# Nanobody variants against a bacterial oxidoreductase domain

A lysine on a loop of the target meets all three of this nanobody's binding loops, CDR1, CDR2 and CDR3. The target is a bacterial Gfo/Idh/MocA-like oxidoreductase N-terminal domain-containing protein. Every structure and effect on binding described here is a computed estimate, not a measurement.

Target sequence: MNNKRLGIGFIGGGFITRFHIQSLLAVRDVDVIGVMSKTLKSAEESADLANQIGVGDNAKAYKSITDMIADPKINALWVCSPNFARIETFEEIANAISSGKR

Starting nanobody: QVQLVESGGGMVQPGGSLRLSCAASGFTFGDYAMSWVRRAPGKGPEWVSDIFSQGDLIYYADSVKGRFTISRDNAKNTLYLQMNSLKPEDTALYYCVKANGGDSPFDASWGQGTQVTVSS

Predicted complex (target, then binder):
Amino acid sequence: MNNKRLGIGFIGGGFITRFHIQSLLAVRDVDVIGVMSKTLKSAEESADLANQIGVGDNAKAYKSITDMIADPKINALWVCSPNFARIETFEEIANAISSGKR
Amino acid sequence: QVQLVESGGGMVQPGGSLRLSCAASGFTFGDYAMSWVRRAPGKGPEWVSDIFSQGDLIYYADSVKGRFTISRDNAKNTLYLQMNSLKPEDTALYYCVKANGGDSPFDASWGQGTQVTVSS
Repeated sequence: MNNKRLGIGFIGGGFITRFHIQSLLAVRDVDVIGVMSKTLKSAEESADLANQIGVGDNAKAYKSITDMIADPKINALWVCSPNFARIETFEEIANAISSGKR
Repeated sequence: QVQLVESGGGMVQPGGSLRLSCAASGFTFGDYAMSWVRRAPGKGPEWVSDIFSQGDLIYYADSVKGRFTISRDNAKNTLYLQMNSLKPEDTALYYCVKANGGDSPFDASWGQGTQVTVSS
């Protein structure tokens, strides 16, 4: 049986997401496939960064989580949008990322 | 010019329901996440809920989960908050908030708010 590469959909397109995208230069068998953000512009900027530095596999900005997780290359979600009231919800996401799509 | 106009506030007894609306103009509504934030008397702002641009990614504060429902109609440029099982603790000025940046809740545009009062 063949294991697939890790294909990441990011939730968060700002400063923190861009730092994590850059860190993937040191990580093997991981691709950035999609980015969602609170604004379309910041999602586009982060997807473009991923493609520019070579860690993107035709990374795209998404407006819809449903459309993003339907991409067969995506098998992990990485939530990078810190929000004071959402920290509790996102602390469970590490389990979801380790088990696949959210 | 970004305009956010909230409505639907009022006085209601505990256990009652209200539906808030926010009419948005001056930007491409479907490209932005929207939020409800509330400010109780004498307190700072409290985040209530986020909804991403297409309405399929939604987050709630624990204090309102199961009682409040955020939604949006991108064809009408309108954000909603359905509030059920209201408690006195929900008394606040409720603001419609538009994200301006990717990560920061402080880079945002705010409406003037609509008052919700829950009292017997």

Residues are numbered sequentially along each chain, without an antibody scheme, and that lysine is target Lys38. Each variant is made from the incumbent, the best design so far.

1. Binder Leu57 rests against target Ile11 and Ile65, while binder Gly101 grazes target Lys38 and Thr39. What does L57K+G101V do to complex formation? It is predicted to be strongly disfavoured, and no reliable pose emerges. A charge beside two isoleucines may be costly, though the valine could also be responsible.

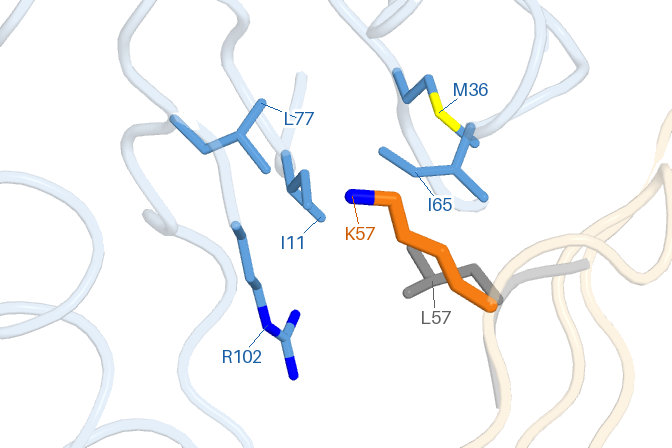
L57K laid onto the incumbent's pose near target Ile11 and Ile65, with the old side chain gray, the new one orange and target residues blue. Only one of the repeated predictions is pictured each time, with dashes for its possible hydrogen bonds; a bond that most other predictions lack is treated as absent in the text.

2. Binder Asn100, in CDR3, only brushes target Thr39. Does N100L tend to improve or spoil binding? It is predicted to spoil it badly, leaving the pose uncertain. So faint a contact cannot explain this, but asparagine may help shape the loop.

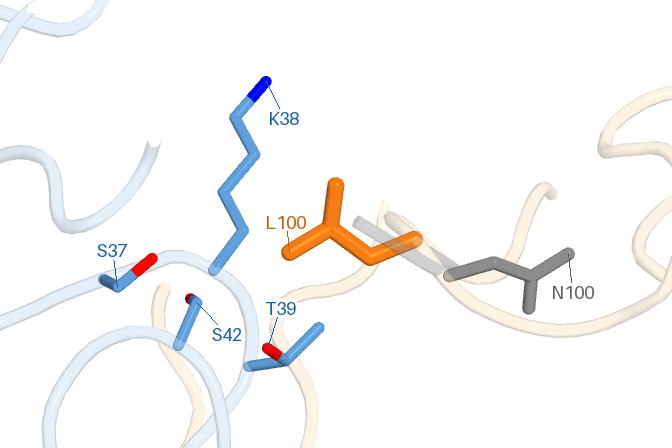
N100L laid onto the incumbent's pose near target Lys38 and Thr39.

3. Binder Gly30 scarcely reaches target Lys63, and binder Ala99 sits against target Lys38. Would G30D+A99Y be expected to raise or lower binding? Raise it, most likely, and this becomes the incumbent. Asp30 makes a salt bridge and a backbone hydrogen bond with target Lys63, while Tyr99 lies against Lys38. Binder Asp103 loses its packing with target Gly14 and its bond to the Ile16 backbone. Either the charge pairing or the broad ring could explain the gain.

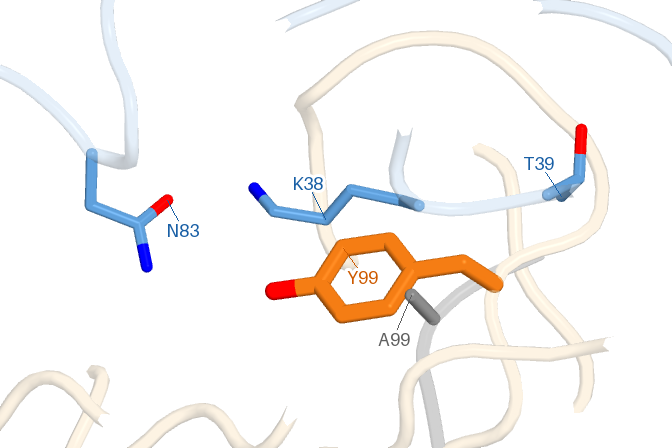
A99Y with target Lys38, Thr39 and Asn83.

4. Binder Tyr32 leans on target Thr39. Binder Asp56 hydrogen-bonds to target Ser64, Thr66 and the backbone of Ile65 and Thr66. Does Y32F+D56E reduce binding? Yes, predicted binding drops sharply, with no dependable pose. Glutamate keeps the charge but may be too long for these bonds, and the lost tyrosine hydroxyl is not tested separately.

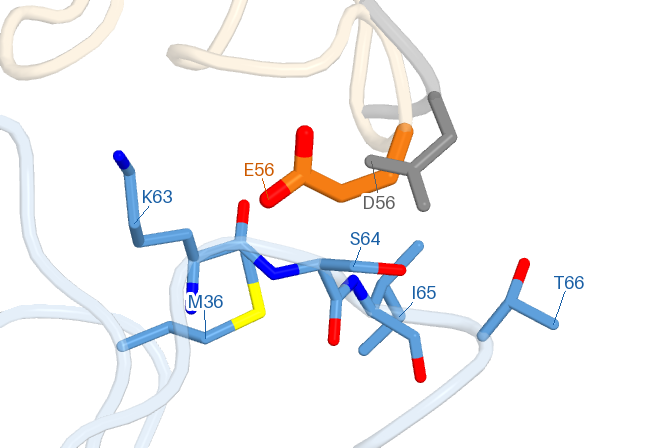
D56E overlaid on the incumbent's pose beside target Ser64, Ile65 and Thr66.

5. Binder Ala108, in CDR3, has no lasting contact with the target. Is A108G better, worse or the same for binding? Better, by prediction, and it is carried forward. Gly108 has no lasting contact either, so any benefit is presumably indirect, perhaps through the loop's conformation.

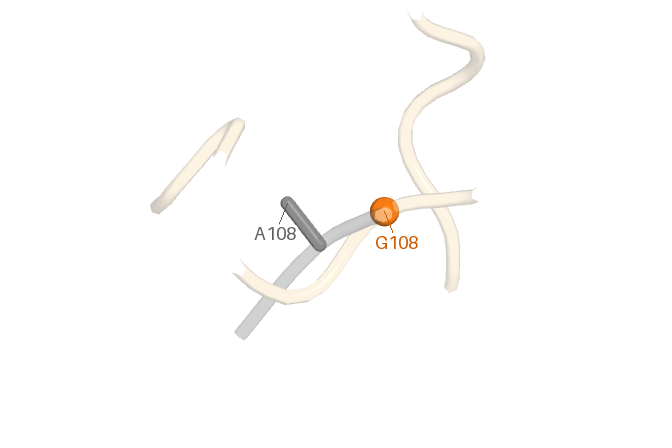
A108G, with no target residue close enough to draw.

6. Binder Ser53 hydrogen-bonds to the backbone of target Lys63, and binder Gln54 lies against target Lys63 and Ser64. Does S53E+Q54Y disrupt association? No, modelled association is promoted, giving a new incumbent. Glu53 packs against Lys63, while Tyr54 keeps both of glutamine's contacts and bonds backbone to backbone with Lys63. Binder Tyr99 also gains a hydrogen bond to target Lys38. The pair may fit more snugly around Lys63, though neither replacement can be credited alone.

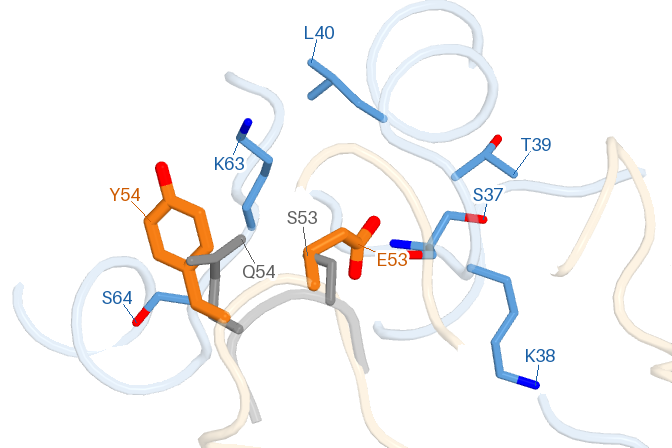
S53E+Q54Y with target Lys38, Lys63 and Ser64.

7. Binder Tyr54 now covers target Lys63 and Ser64, and binder Leu57 touches target Ile11, Ile65 and Arg102. How does Y54G+L57I affect complex formation? It is predicted to be heavily disfavoured, with no convincing pose. Glycine removes the ring and isoleucine branches closer to the backbone, so either could loosen CDR2's fit.

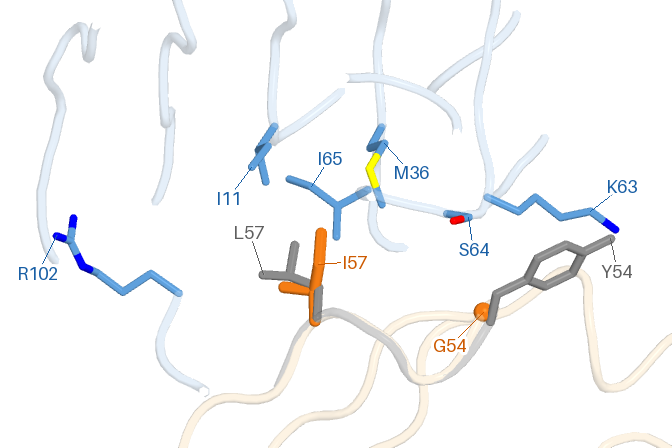
Y54G+L57I laid onto the incumbent's pose near target Ile11, Lys63, Ser64 and Ile65.

8. Binder Tyr32 contacts target Thr39, and binder Asp56 bonds to the target stretch from Ser64 to Thr66. Does Y32W+D56T improve or spoil binding? It is expected to spoil it severely, and the pose is unreliable. Threonine lacks the carboxylate that probably suits the start of this target helix, though tryptophan's bulk may also matter.

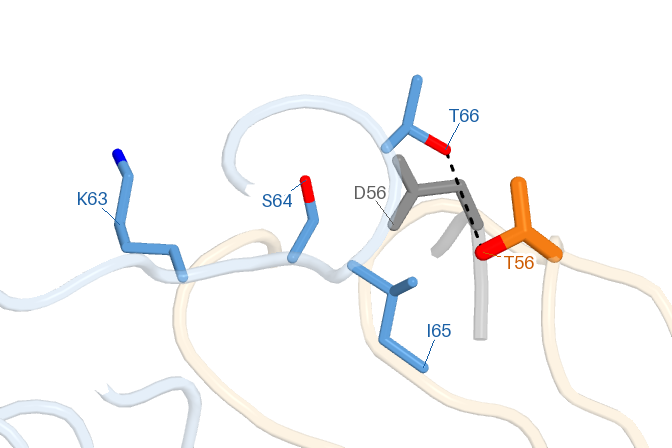
D56T with target Ser64, Ile65 and Thr66.

9. Binder Tyr54 and Tyr99 lie against and hydrogen-bond to target Lys63 and Lys38, respectively. Should Y54G+Y99D raise or lower binding? Lower it greatly, according to the prediction, which settles on no clear pose. An acid near Lys38 apparently cannot make up for losing both rings.

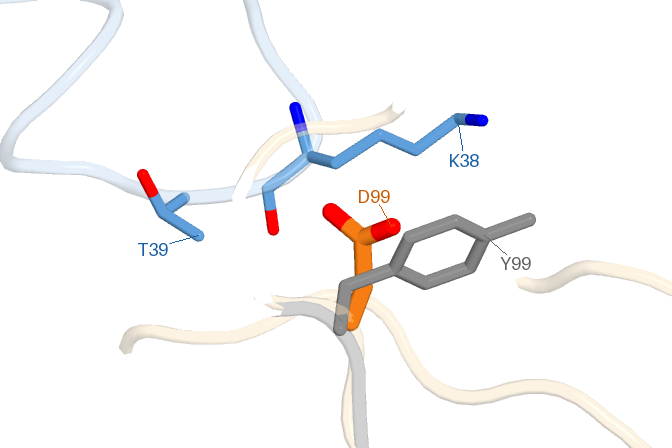
Y99D overlaid on the incumbent's pose near target Lys38 and Thr39.

10. Binder Asp31 forms a salt bridge with target Lys63 and holds target Leu40 through packing and a backbone bond. Binder Phe52 nestles among target Ile11, Met36, Ser37 and Lys38. Does D31N+F52L reduce binding? Yes, computed binding falls steeply, without a trustworthy pose. Asparagine cannot make the salt bridge, and leucine may underfill the ring's space.

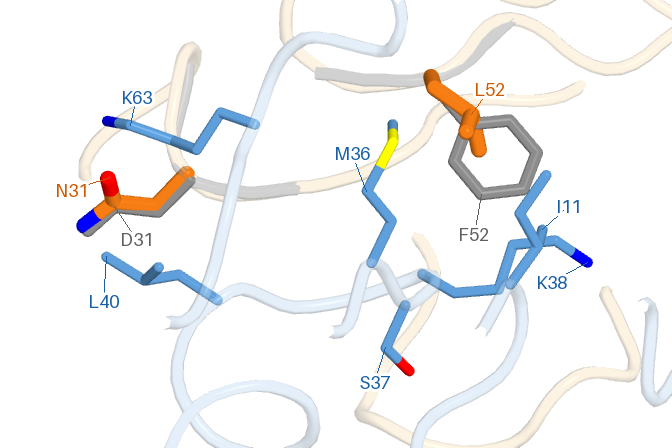
D31N+F52L laid onto the incumbent's pose near target Ile11, Met36, Leu40 and Lys63.

11. Binder Phe52 and Tyr99 both touch target Lys38, with Phe52 also covering target Ile11 and Met36. Is F52E+Y99F better, worse or the same? Far worse in predicted binding, with the pose unresolved. Putting a charge on a nonpolar patch is the likelier problem, although Phe99 also lacks tyrosine's hydrogen-bonding hydroxyl.

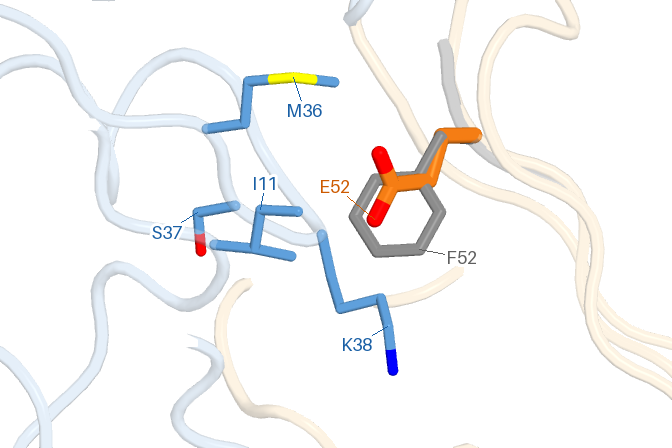
F52E overlaid on the incumbent's pose among target Ile11, Met36, Ser37 and Lys38.

12. Binder Tyr59 rests on target Arg102, while binder Gly101 skims target Thr39 and Ser42. Does Y59D+G101A disrupt association? Yes, severe disruption is predicted, and no firm pose appears. Aspartate may be a poor substitute for the ring's surface, or CDR3 may need glycine's flexibility.

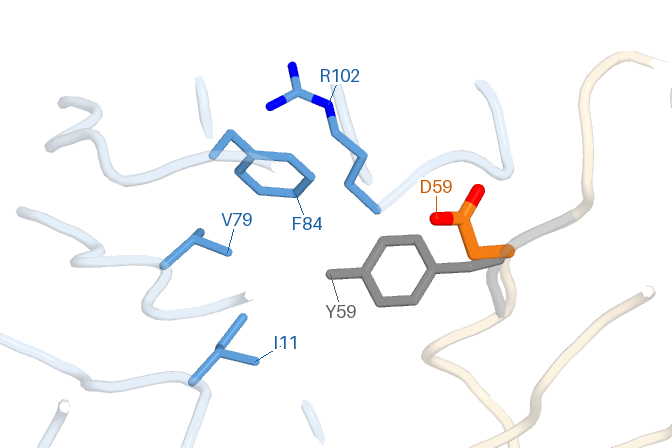
Y59D laid onto the incumbent's pose near target Val79, Phe84 and Arg102.

13. Binder Ile58 just reaches target Arg102, and binder Asp103 lightly contacts target Gly14, Lys38 and Cys80. What happens to complex formation with I58E+D103W? It is predicted to be strongly disfavoured, with no credible pose. These marginal contacts do not explain the loss.

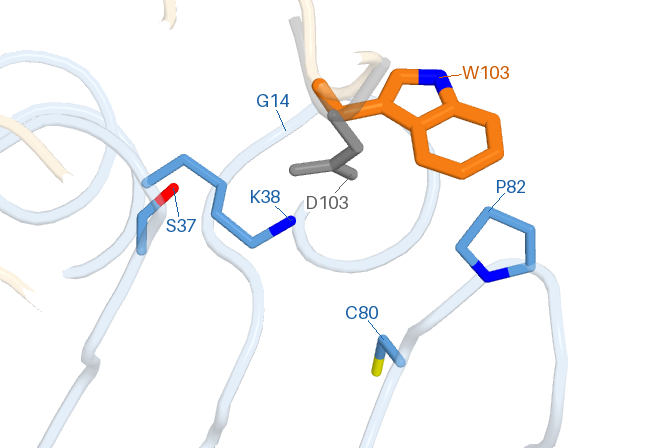
D103W overlaid on the incumbent's pose near target Gly14, Lys38 and Cys80.

14. Binder Asn100 and Gly101 both brush target Thr39, and Gly101 also grazes target Ser42. Does N100H+G101S help or spoil binding? It is modelled to spoil it badly, leaving the placement in doubt. As with N100L, a change in CDR3's shape seems more plausible than a lost contact.

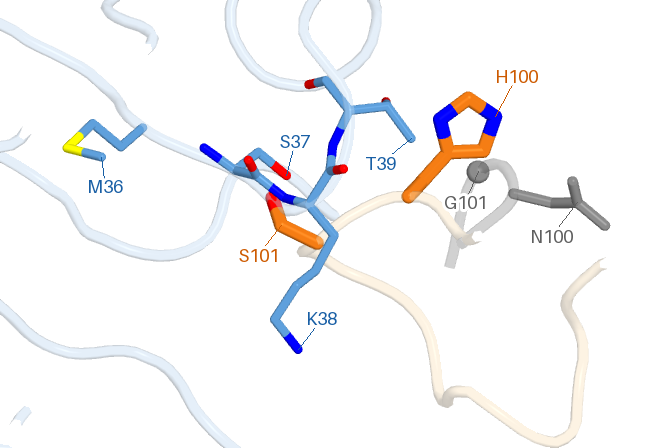
N100H+G101S laid onto the incumbent's pose near target Ser37, Lys38 and Thr39.

15. Binder Asp31 links target Leu40 and Lys63, while binder Gly101 lies at the edge of target Thr39 and Ser42. Would D31L+G101V be expected to raise or lower binding? Lower it, and by a lot, with no secure pose. Leucine forfeits the salt bridge, and valine may strain a turn that glycine allows.

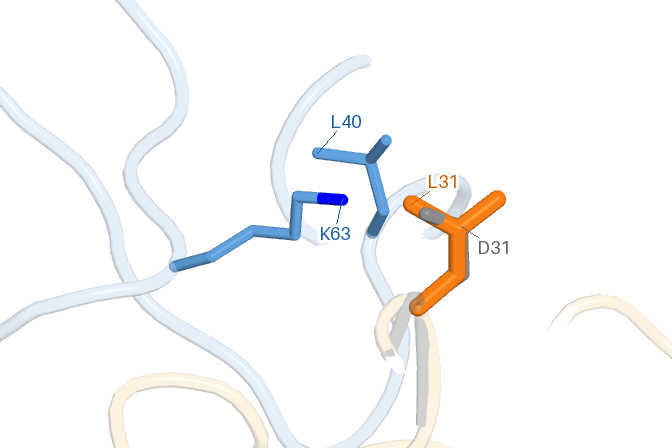
D31L overlaid on the incumbent's pose beside target Leu40 and Lys63.

16. Binder Tyr32 sits against target Thr39. Does Y32L reduce binding? No, predicted binding roughly holds, and the incumbent stays. Leu32 makes the same contact, so a ring seems unnecessary. This points toward the Asp56 replacements as the trouble in variants 4 and 8, without proving it.

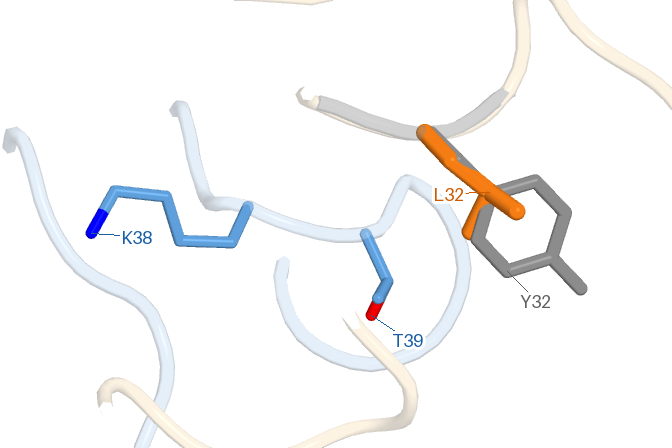
Y32L with target Lys38 and Thr39.

17. Binder Leu57 touches target Ile11 and Ile65 and shares target Arg102 with binder Tyr59. Is L57V+Y59E better, worse or the same? Far worse, by prediction. Val57 keeps both isoleucines, but neither new residue packs against Arg102, and Glu59 only skims target Val79, Ser81 and Pro82. Binder Tyr54 loses its backbone bond to target Lys63, and binder Asp56 its bonds to target Thr66. CDR2 seems to loosen, outweighing a restored bond from binder Asp103 to the target Ile16 backbone.

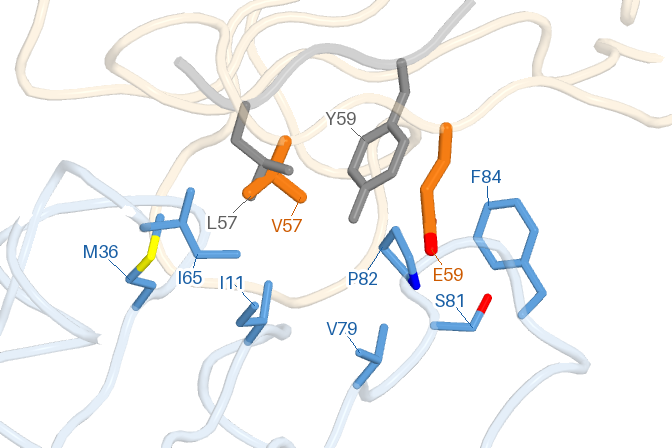
L57V+Y59E with target Ile11, Ile65, Val79, Ser81 and Pro82.

The best design overall is variant 6, which carries G30D+S53E+Q54Y+A99Y+A108G. It is predicted to bind far better than the start, with a confidently modelled interface.

Final sequence: QVQLVESGGGMVQPGGSLRLSCAASGFTFDDYAMSWVRRAPGKGPEWVSDIFEYGDLIYYADSVKGRFTISRDNAKNTLYLQMNSLKPEDTALYYCVKYNGGDSPFDGSWGQGTQVTVSS

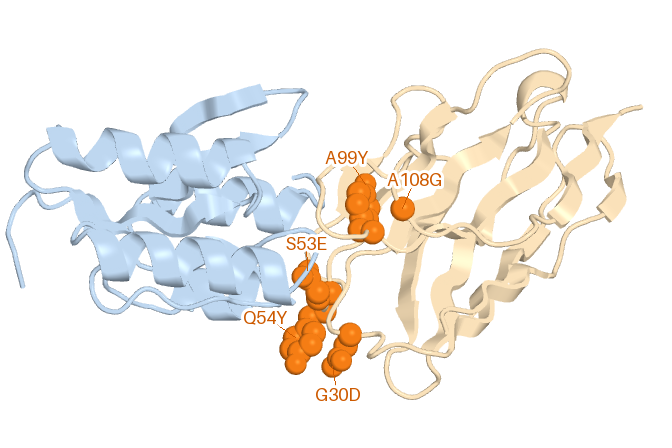
The final complex, with the target pale blue, the binder pale orange and side chains that differ from the start as orange spheres.

The predictions favour a binder that surrounds the target's Lys38 and Lys63 with acids and aromatic rings. Binder Asp30 and Asp31 form salt bridges with Lys63, while Glu53 and Tyr54 pack against it. Lys38 pairs with binder Asp50 and lies against Phe52 and Tyr99. Binder Phe52 and Leu57 cover the nonpolar patch of target Ile11, Met36 and Ile65, and binder Tyr59 meets target Arg102. A short carboxylate at binder position 56 appears to suit the target's Ser64 to Thr66 stretch.

Elsewhere on the binder, the predictions accept leucine at 32 and favour asparagine at 100 and glycine at 108. They argue against charges at 52 and 57, acids at 59, stripping the rings from 54 and 99, and replacing Asp31, Asp56 or Gly101, although all these warnings come from paired replacements.